# Editing a nanobody against an acyl carrier protein

The surface this nanobody covers is a mostly helical patch on a flowering-plant acyl carrier protein, where methionine, leucine and valine side chains lie among acidic ones. Every structure here is computed, and every verdict on binding comes from a prediction of the interface, with nothing measured.

Target: MQAARNAIRLLRSFPPPPPAALVWVPAGSRRVSSQASAAAVLLEKQEVTDRVLDLLRSCPFIDPSKVSPTANFKNDLQLDMLDNVQVMVAVEEEFAVEIPNSEADKISSAAHLIDYIAAHPQAK

Starting nanobody: EVQLVESGGGLVQTGDSLRLSCAASGSTSGISVWAWFRQAPGKQRELVARVDDYGNTRYADFAKVRFTISRDTAKQTVYLQMSSLRPEDTAVYYCAVAQGDSLYWGQGTQVTVSS

Here is the predicted structure of the unmutated complex.
């Protein structure tokens, strides 16, 4: 990945929790030598959910009390199409992905966004 | 169905002013929000300013003092007046409109601000 440094969310977690480098890998995982696509490690859906909800709650144009994993952007969060663009830009920064406009236009809820990111092979 | 054409970009000096224009054509009835976004090299596209069909505006923090969005509804045109330009304002500026559940983008106009 060229200079695409994962943008650190400096506003909320300046001192990050203990680094993931302490994560122990079970010995059984060595049995499967390198898999064909070493670059594709999907994020866990729960992690994506937590990060998406925190991101939505931090938006100044979103009422944090209305944020839920199923919130509809238009009906529940009262976002218009341009607010959606701003949300998608924040998502791209948070997960270090690029979301084409054609895909971003189709994402209308937190649930859809979570599923999109959780299935994205490049999301970090 | 909506086509957007930006114009007015160019090379200017620090401190200069510049006015961008974005003309909408095609099936333009029902446009509810007009906006300017910008994208600098290696950065994500970001909102500069928006105005809805009630006249309500919203500006990014960097734009609140120096930029003004306005519209000419008879001409289906939105403008961005930029003042006190700085090198960090160098970017491609994109017009966007929301119409119902559709979002349309222009091709962009380059603004370059030299020191």
């Amino acid at each position: 990945m060229q200079a695409a440094r994962n943008a650190i969310r400096l506003l909320r977690s300046f001192p990050p929790p203990p680094p993931a480098a302490l994560v122990w890998v079970p010995a059984g995982s060595r049995r499967v030598s390198s898999q064909a696509s070493a670059a594709a490690v999907l994020l866990e859906k729960q992690e994506v959910t937590d990060r998406v909800l925190d991101l939505l709650r931090s938006c100044p144009f979103i009422d944090p009390s209305k944020v839920s994993p199923t919130a509809n952007f238009k009906n529940d969060l009262q976002l218009d199409m341009l607010d959606n663009v701003q949300v998608m830009v924040a998502v791209e920064e948070e997960f270090a992905v690029e979301i084409p406009n054609s895909e971003a236009d189709k994402i209308s809820s937190a649930a859809h966004l979570i599923d999109y990111i959780a299935a994205h092979p490049q999301a970090k | 169905e909506v086509q957007l054409v930006e114009s007015g970009g160019g090379l200017v000096q620090t401190g200069d002013s510049l006015r961008l224009s974005c003309a909408a054509s095609g099936s333009t009835s029902g446009i509810s929000v007009w906006a300017w976004f910008r994208q600098a090299p290696g950065k994500q596209r970001e909102l500069v300013a928006r105005v809805d069909d009630y006249g309500n505006t919203r500006y990014a923090d960097f734009a609140k003092v120096r930029f003004t969005i306005s519209r000419d509804t008879a001409k289906q045109t939105v403008y961005l007046q930029m003042s006190s330009l700085r090198p960090e304002d160098t970017a491609v500026y994109y017009c966007a409109v929301a119409q119902g559940d559709s979002l349309y983008w222009g091709q962009g106009t380059q603004v370059t601000v030299s020191s």

Numbering runs sequentially along each chain. Residues belong to the nanobody unless marked as the target's. Each mutant is made from and compared with the current lead, initially the starting nanobody.

## 1. What follows from Arg58 to Gln and Asp101 to Ile?

Predicted affinity is lower. Arg58 in CDR2 forms a salt bridge with target Asp83, while Asp101 in CDR3 only grazes target Lys74 and Met81. The mutant has no reliable pose, perhaps because neutral glutamine cannot replace the charge pairing.

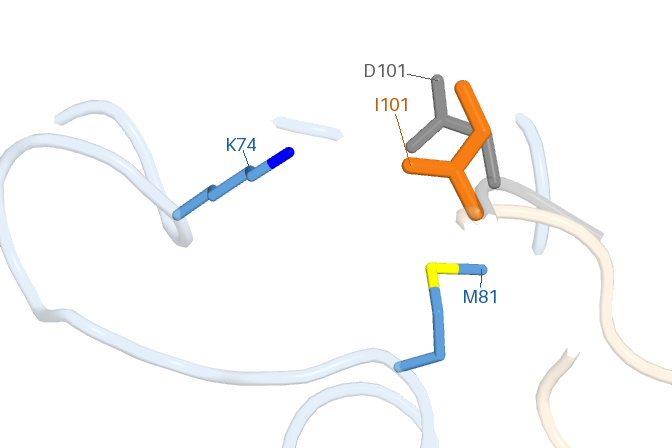
Asp101 to Ile near target Lys74 and Met81, with the old side chain gray, the new orange and target residues blue. In every panel, a dashed line is a polar contact in that particular model; some don't hold up in repeat predictions, and the text doesn't count them.

## 2. How does Gly100 to Ser with Leu103 to Phe fare?

The modelled interface deteriorates. In CDR3, Gly100 brushes target Met81 and Leu103 rests against target Leu82. Phenylalanine is still hydrophobic, but its ring may fit poorly; without a dependable pose, that remains a guess.

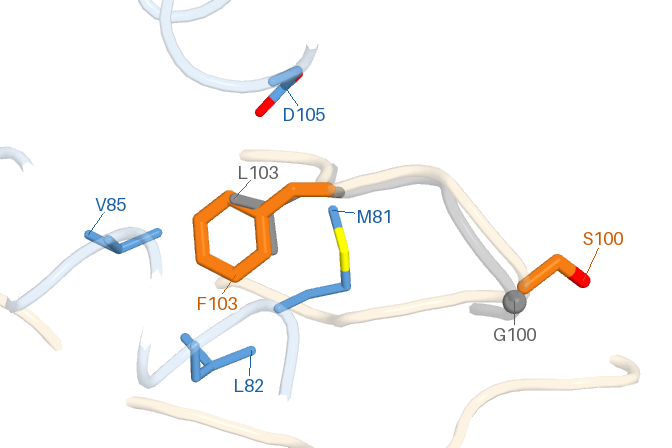
Leu103 to Phe and Gly100 to Ser near target Met81, Leu82 and Val85.

## 3. What about Thr28 to Leu, Thr57 to Ala, Arg58 to Ser and Ala98 to Glu?

The set is predicted to diminish binding. Neither threonine has a lasting target contact. The likelier causes of the uncertain docking are losing Arg58's salt bridge and putting a charge where CDR3's Ala98 meets hydrophobic target Met81.

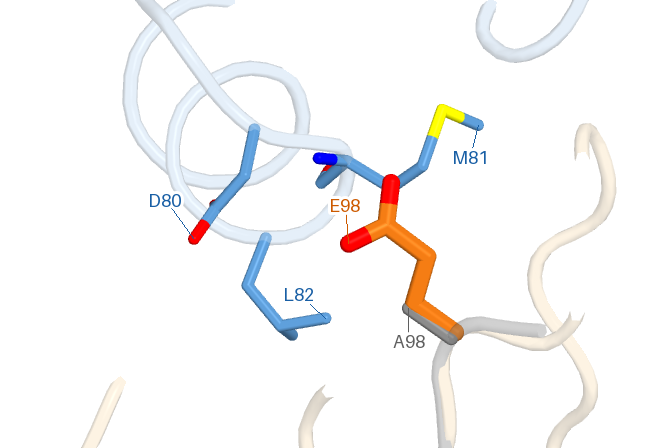
Ala98 to Glu beside target Asp80, Met81 and Leu82.

## 4. What do Ala35 to Asp, Arg50 to Lys, Ala98 to Met and Gly100 to Pro do?

They lower predicted affinity, and no clear pose emerges. Arg50 in CDR2 pairs with target Asp80 and Asp83; lysine keeps the charge but lacks the forked tip. Aspartate is also an unpromising replacement for CDR1's Ala35, which lies against greasy target Leu82.

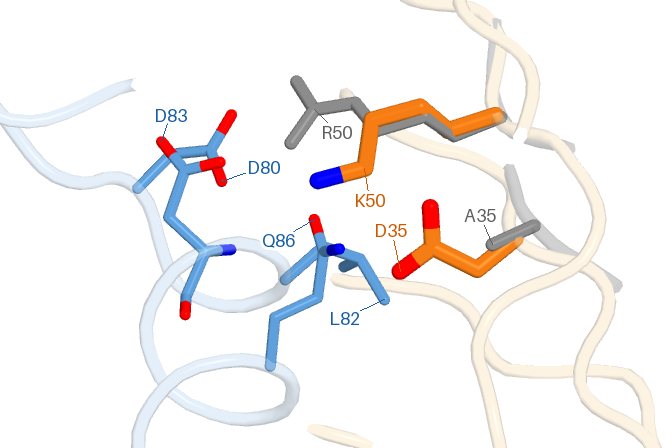
Arg50 to Lys and Ala35 to Asp near target Asp80, Leu82 and Asp83.

## 5. What happens with Arg50 to Gly and Arg58 to Leu?

The modelled interface deteriorates. Both edits remove positive charges that pair with the target's aspartates, and the mutant cannot be placed with confidence. This suggests that the arginines matter, without separating their contributions.

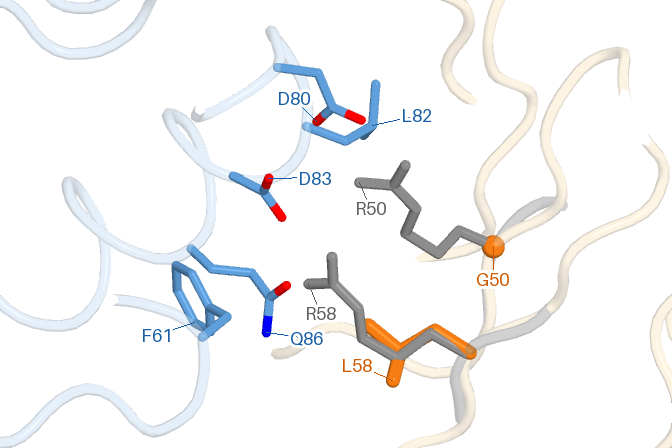
Arg58 to Leu and Arg50 to Gly near target Phe61, Asp80 and Asp83.

## 6. How do Arg50 to Phe and Leu103 to Phe compare?

Predicted affinity is lower, with the docking unresolved. An aromatic ring cannot reproduce Arg50's salt bridges to target Asp80 and Asp83. The second ring replaces the leucine against target Leu82, so either edit could contribute.

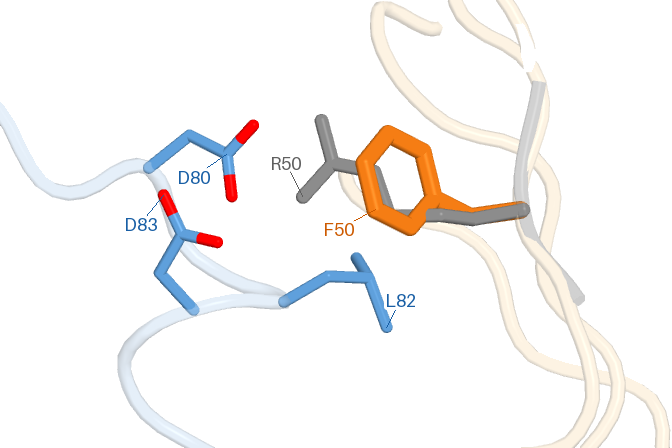
Arg50 to Phe near target Asp80, Leu82 and Asp83.

## 7. What comes of Arg50 to Glu and Ala96 to Asn?

This pair is predicted to diminish binding. Glutamate would face the target's Asp80 and Asp83, plausibly turning attraction into repulsion. Ala96 in CDR3 only skims target Leu82, and no trustworthy pose shows what asparagine does there.

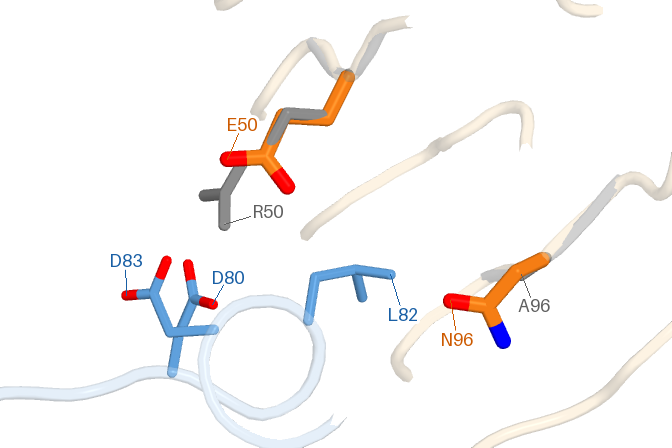
Arg50 to Glu and Ala96 to Asn near target Asp80, Leu82 and Asp83.

## 8. What is the effect of Val33 to Leu and Ala98 to Met?

The modelled interface deteriorates. Val33 in CDR1 contacts target Leu82, and Ala98 contacts target Met81. Both replacements are larger but still hydrophobic, so the contacts do not explain why the pose becomes uncertain.

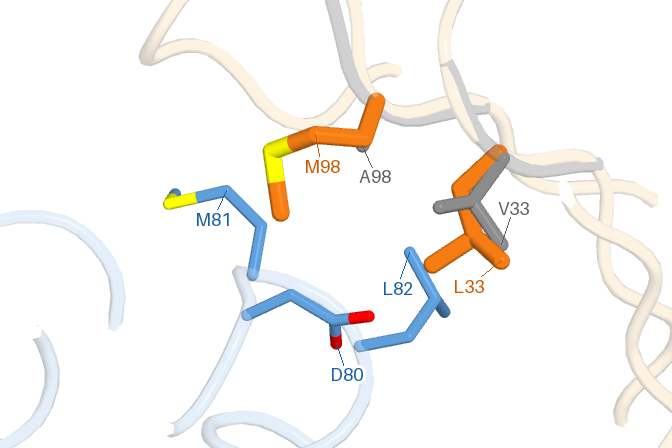
Val33 to Leu and Ala98 to Met beside target Asp80, Met81 and Leu82.

## 9. What about Ala35 to Pro, Arg50 to Gln, Arg58 to Ser and Leu103 to Tyr?

Predicted affinity is lower. The mutant gives up both CDR2 charges and alters Ala35 and Leu103, which flank target Leu82. Proline may also disturb the backbone. No firm pose remains to tell these effects apart.

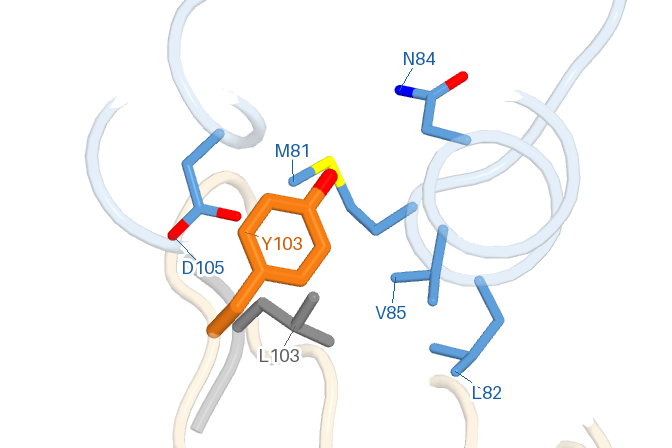
Leu103 to Tyr near target Met81, Leu82 and Val85.

## 10. How do Arg50 to Gln, Ala96 to Ile, Gly100 to Asn and Leu103 to Arg fare?

They are predicted to diminish binding, and the placement is doubtful. Arginine leaves the target's aspartates and appears beside its hydrophobic Leu82, where charge seems less useful. Ala96 and Gly100 have only glancing contacts to lose.

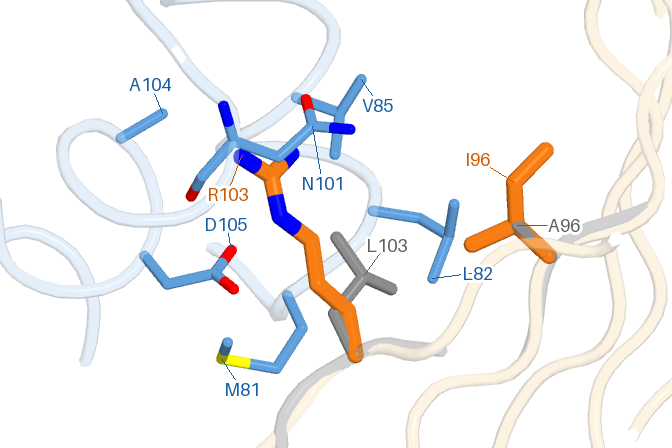
Leu103 to Arg and Ala96 to Ile near target Met81, Leu82 and Val85.

## 11. What follows from Arg50 to Asn, Arg58 to Phe, Ala98 to Val and Leu103 to Lys?

The modelled interface deteriorates, leaving no credible pose. Neither CDR2 replacement can form a salt bridge, and lysine puts a charge by target Leu82. Amid those changes, valine's fit against target Met81 cannot be judged.

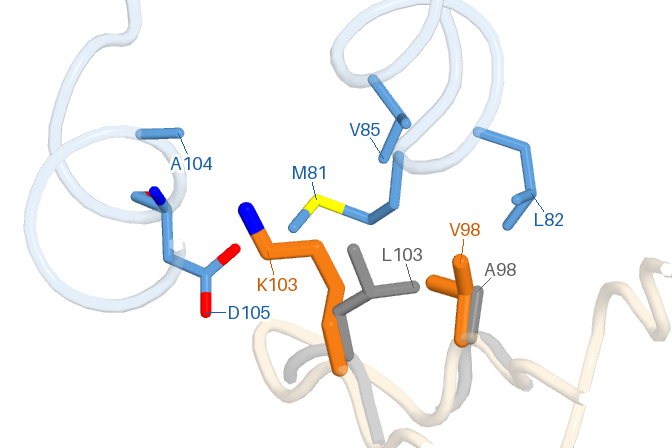
Leu103 to Lys and Ala98 to Val near target Met81, Leu82 and Val85.

## 12. What do Arg58 to Ser, Ala96 to Val, Gly100 to Ile and Asp101 to Asn do?

Predicted affinity drops. The CDR3 edits affect residues that scarcely reach the target, whereas Arg58 pairs with target Asp83. That lost charge is a reasonable suspect for the unsettled pose, though loop shape could change too.

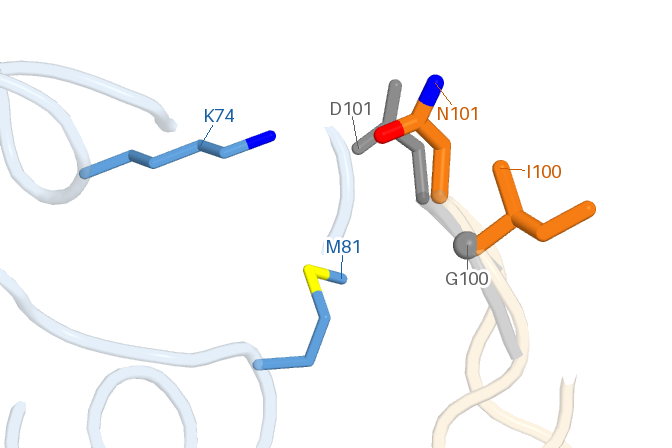
Asp101 to Asn and Gly100 to Ile near target Lys74 and Met81.

## 13. What happens with Val33 to Glu and Ala35 to Ser?

The edits are predicted to diminish binding. Both original residues lie against target Leu82, and both replacements are polar. Glutamate also brings negative charge near target Asp80. Such mismatches may explain the lack of a reliable pose.

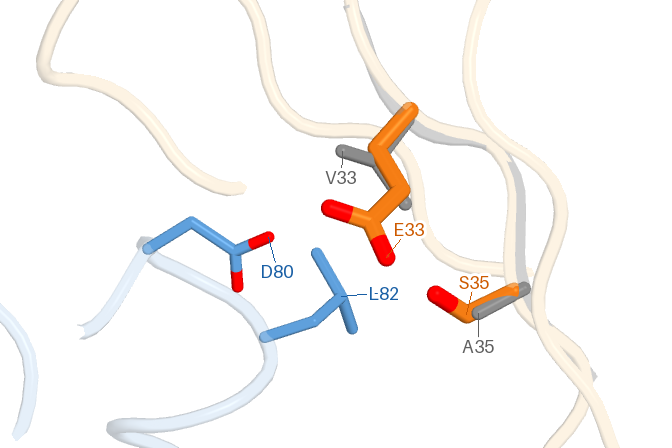
Val33 to Glu and Ala35 to Ser near target Asp80 and Leu82.

## 14. What comes of Ala35 to Met, Arg58 to Ile, Asp101 to Tyr and Leu103 to Trp?

The modelled interface deteriorates, and the docking is ambiguous. Methionine and tryptophan may crowd target Leu82, while isoleucine cannot pair with target Asp83. Tyrosine replaces a residue that makes only marginal contact.

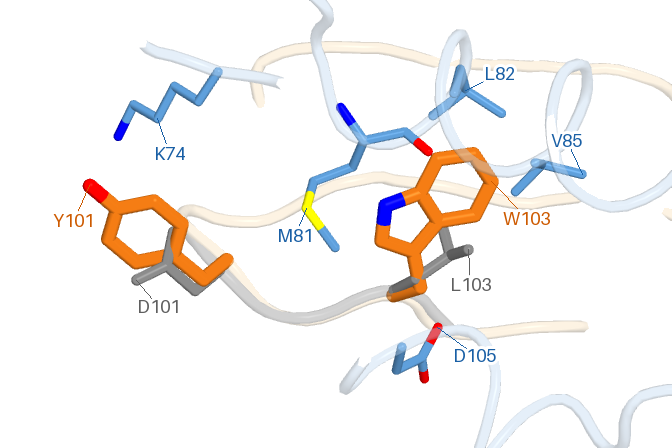
Leu103 to Trp and Asp101 to Tyr near target Lys74, Met81 and Leu82.

## 15. How do Ala35 to Gly and Gly100 to Phe compare?

Predicted affinity is much higher, and this mutant becomes the current lead. Neither new residue makes a substantial contact: Gly35 just grazes target Leu82, and Phe100 has no persistent partner. The pose shifts, however, and framework Gln44 now reaches target Val89. The gain may come from reseating the nanobody, but neither edit can be credited alone.

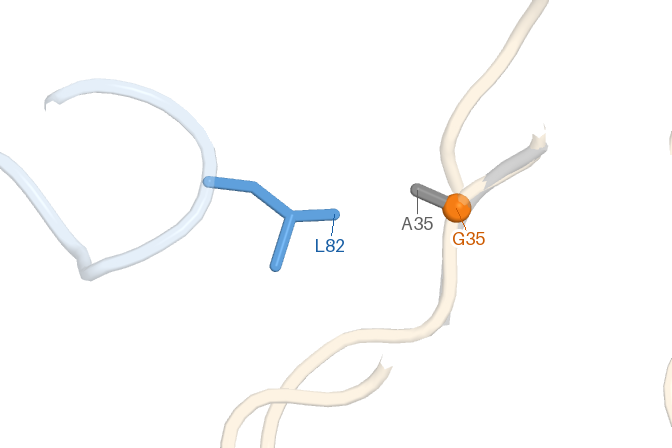
Ala35 to Gly beside target Leu82, with the unedited nanobody overlaid on the mutant's pose.

## 16. What about Arg50 to Thr, Arg58 to Ser, Asp101 to Gly and Leu103 to Ala?

The modelled interface deteriorates sharply. In the current lead, both arginines keep their salt bridges, and Arg58 also leans on target Phe61 and hydrogen-bonds to target Gln86. Asp101 pairs with target Lys74, while Leu103 covers target Met81 and Leu82. The shorter replacements probably forfeit most of this, and no convincing pose survives.

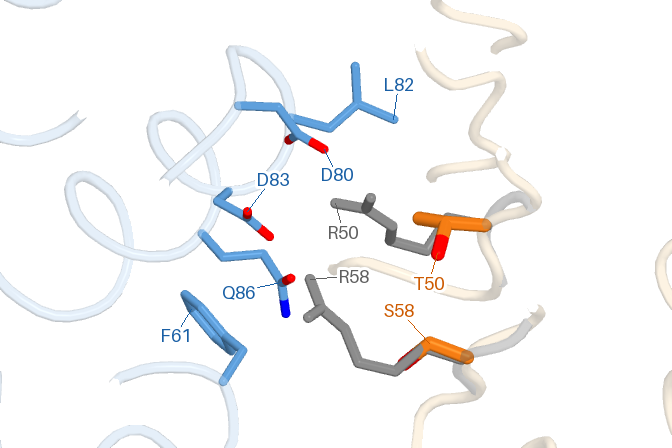
Arg50 to Thr and Arg58 to Ser near target Phe61, Asp80, Asp83 and Gln86.

## 17. What is the effect of Gly35 to Ala and Tyr54 to Asp?

Predicted affinity is lower, so the current lead keeps Gly35 and Phe100. Position 35 brushes target Leu82 either way, and CDR2 position 54 has no lasting contact before or after. Yet the pose moves: Arg58 loses its hydrogen bond to target Gln86, Ala98 its packing against target Met81, and Asp101 its salt bridge to target Lys74. Which edit drives the movement is unclear.

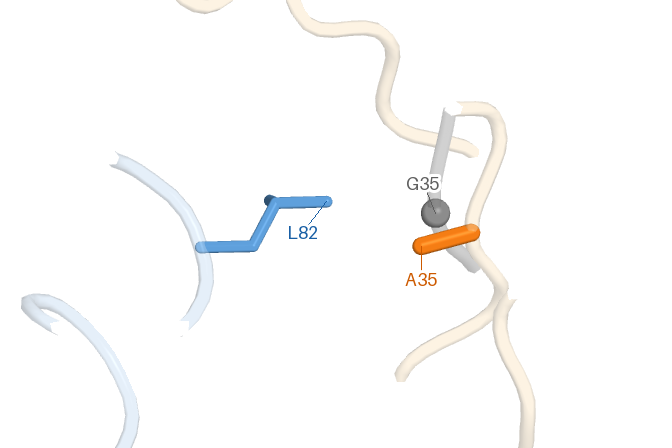
Gly35 to Ala beside target Leu82.

## 18. What do Trp34 to Met, Gly35 to Ala, Ala98 to Ile and Phe100 to Gly do?

They are predicted to boost binding, and the mutant becomes the current lead. Where Ala98 meets only target Met81, Ile98 spans target Asp80, Met81 and Leu82. Met34 in CDR1 loses tryptophan's faint touch on target Leu82; position 35 still grazes it, and position 100 stays uninvolved.

As the pose shifts, framework Phe37 gains contact with target Gln86, framework Trp105 reaches target Leu82, and Gln44 hydrogen-bonds to target Glu92. The links from Arg58 to target Gln86 and from Asp101 to target Lys74 disappear. Isoleucine's branched shape plausibly suits this site, though no mutant isolates it.

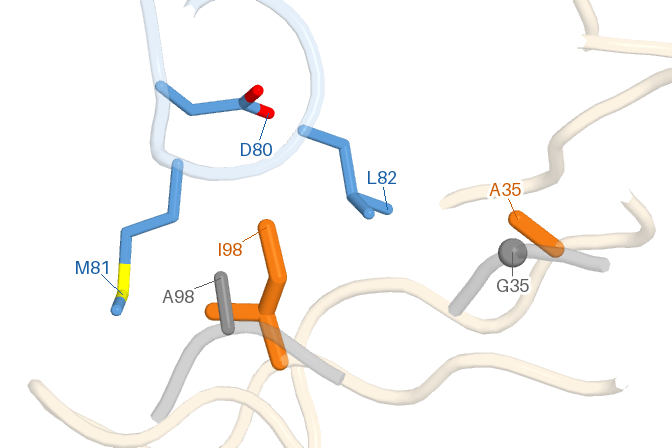
Ala98 to Ile and Gly35 to Ala beside target Asp80, Met81 and Leu82.

## 19. What follows from Ala35 to Ile, Ile98 to Val, Gly100 to Lys and Ser102 to Ala?

Predicted affinity is far lower, with no dependable pose. Valine trims the side chain spanning target Asp80, Met81 and Leu82, while isoleucine may overfill position 35. Gly100 has no regular contact and CDR3's Ser102 only skims target Met81, so their roles are obscure.

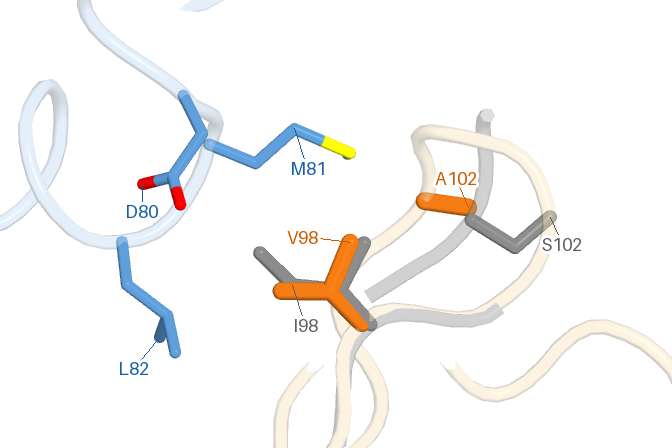
Ile98 to Val and Ser102 to Ala near target Asp80, Met81 and Leu82.

## What the predictions favor

The best design overall is mutant 18: EVQLVESGGGLVQTGDSLRLSCAASGSTSGISVMAWFRQAPGKQRELVARVDDYGNTRYADFAKVRFTISRDTAKQTVYLQMSSLRPEDTAVYYCAVIQGDSLYWGQGTQVTVSS

With positions 35 and 100 restored, it differs from the start only by Trp34 to Met and Ala98 to Ile. Its predicted binding is much stronger than the start's, though confidence in the modelled interface is moderate.

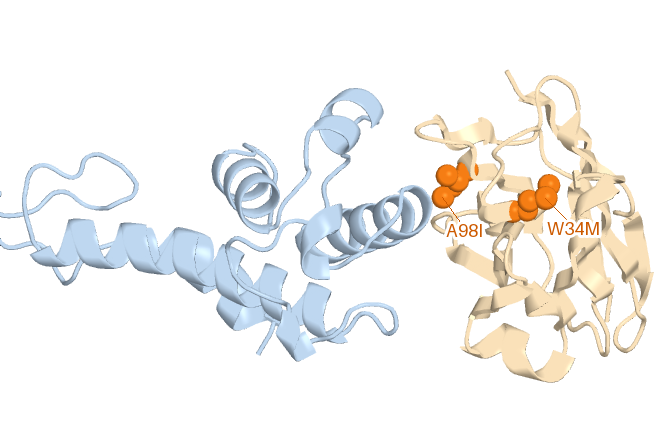
The whole final complex, with the target pale blue, the nanobody pale orange and the side chains that differ from the start as orange spheres.

The predictions favor hydrophobic cover for the target's Met81, Leu82 and Val85, supplied by Ile98 and Leu103 in CDR3 and by framework Phe37 and Trp105. For the target's Asp80 and Asp83, they favor arginines at 50 and 58, the latter also lying against target Phe61. The framework extends the interface along the helix, with Leu47 against target Gln86 and polar Gln44 at target Val89, Glu92 and Glu93.

They also favor a small residue, alanine or glycine, at 35. Replacing either arginine, enlarging position 35, swapping Leu103 for an aromatic or putting charge against target Met81 and Leu82 all look best avoided. Because edits always come in combination, these preferences are inferences from the pattern across mutants.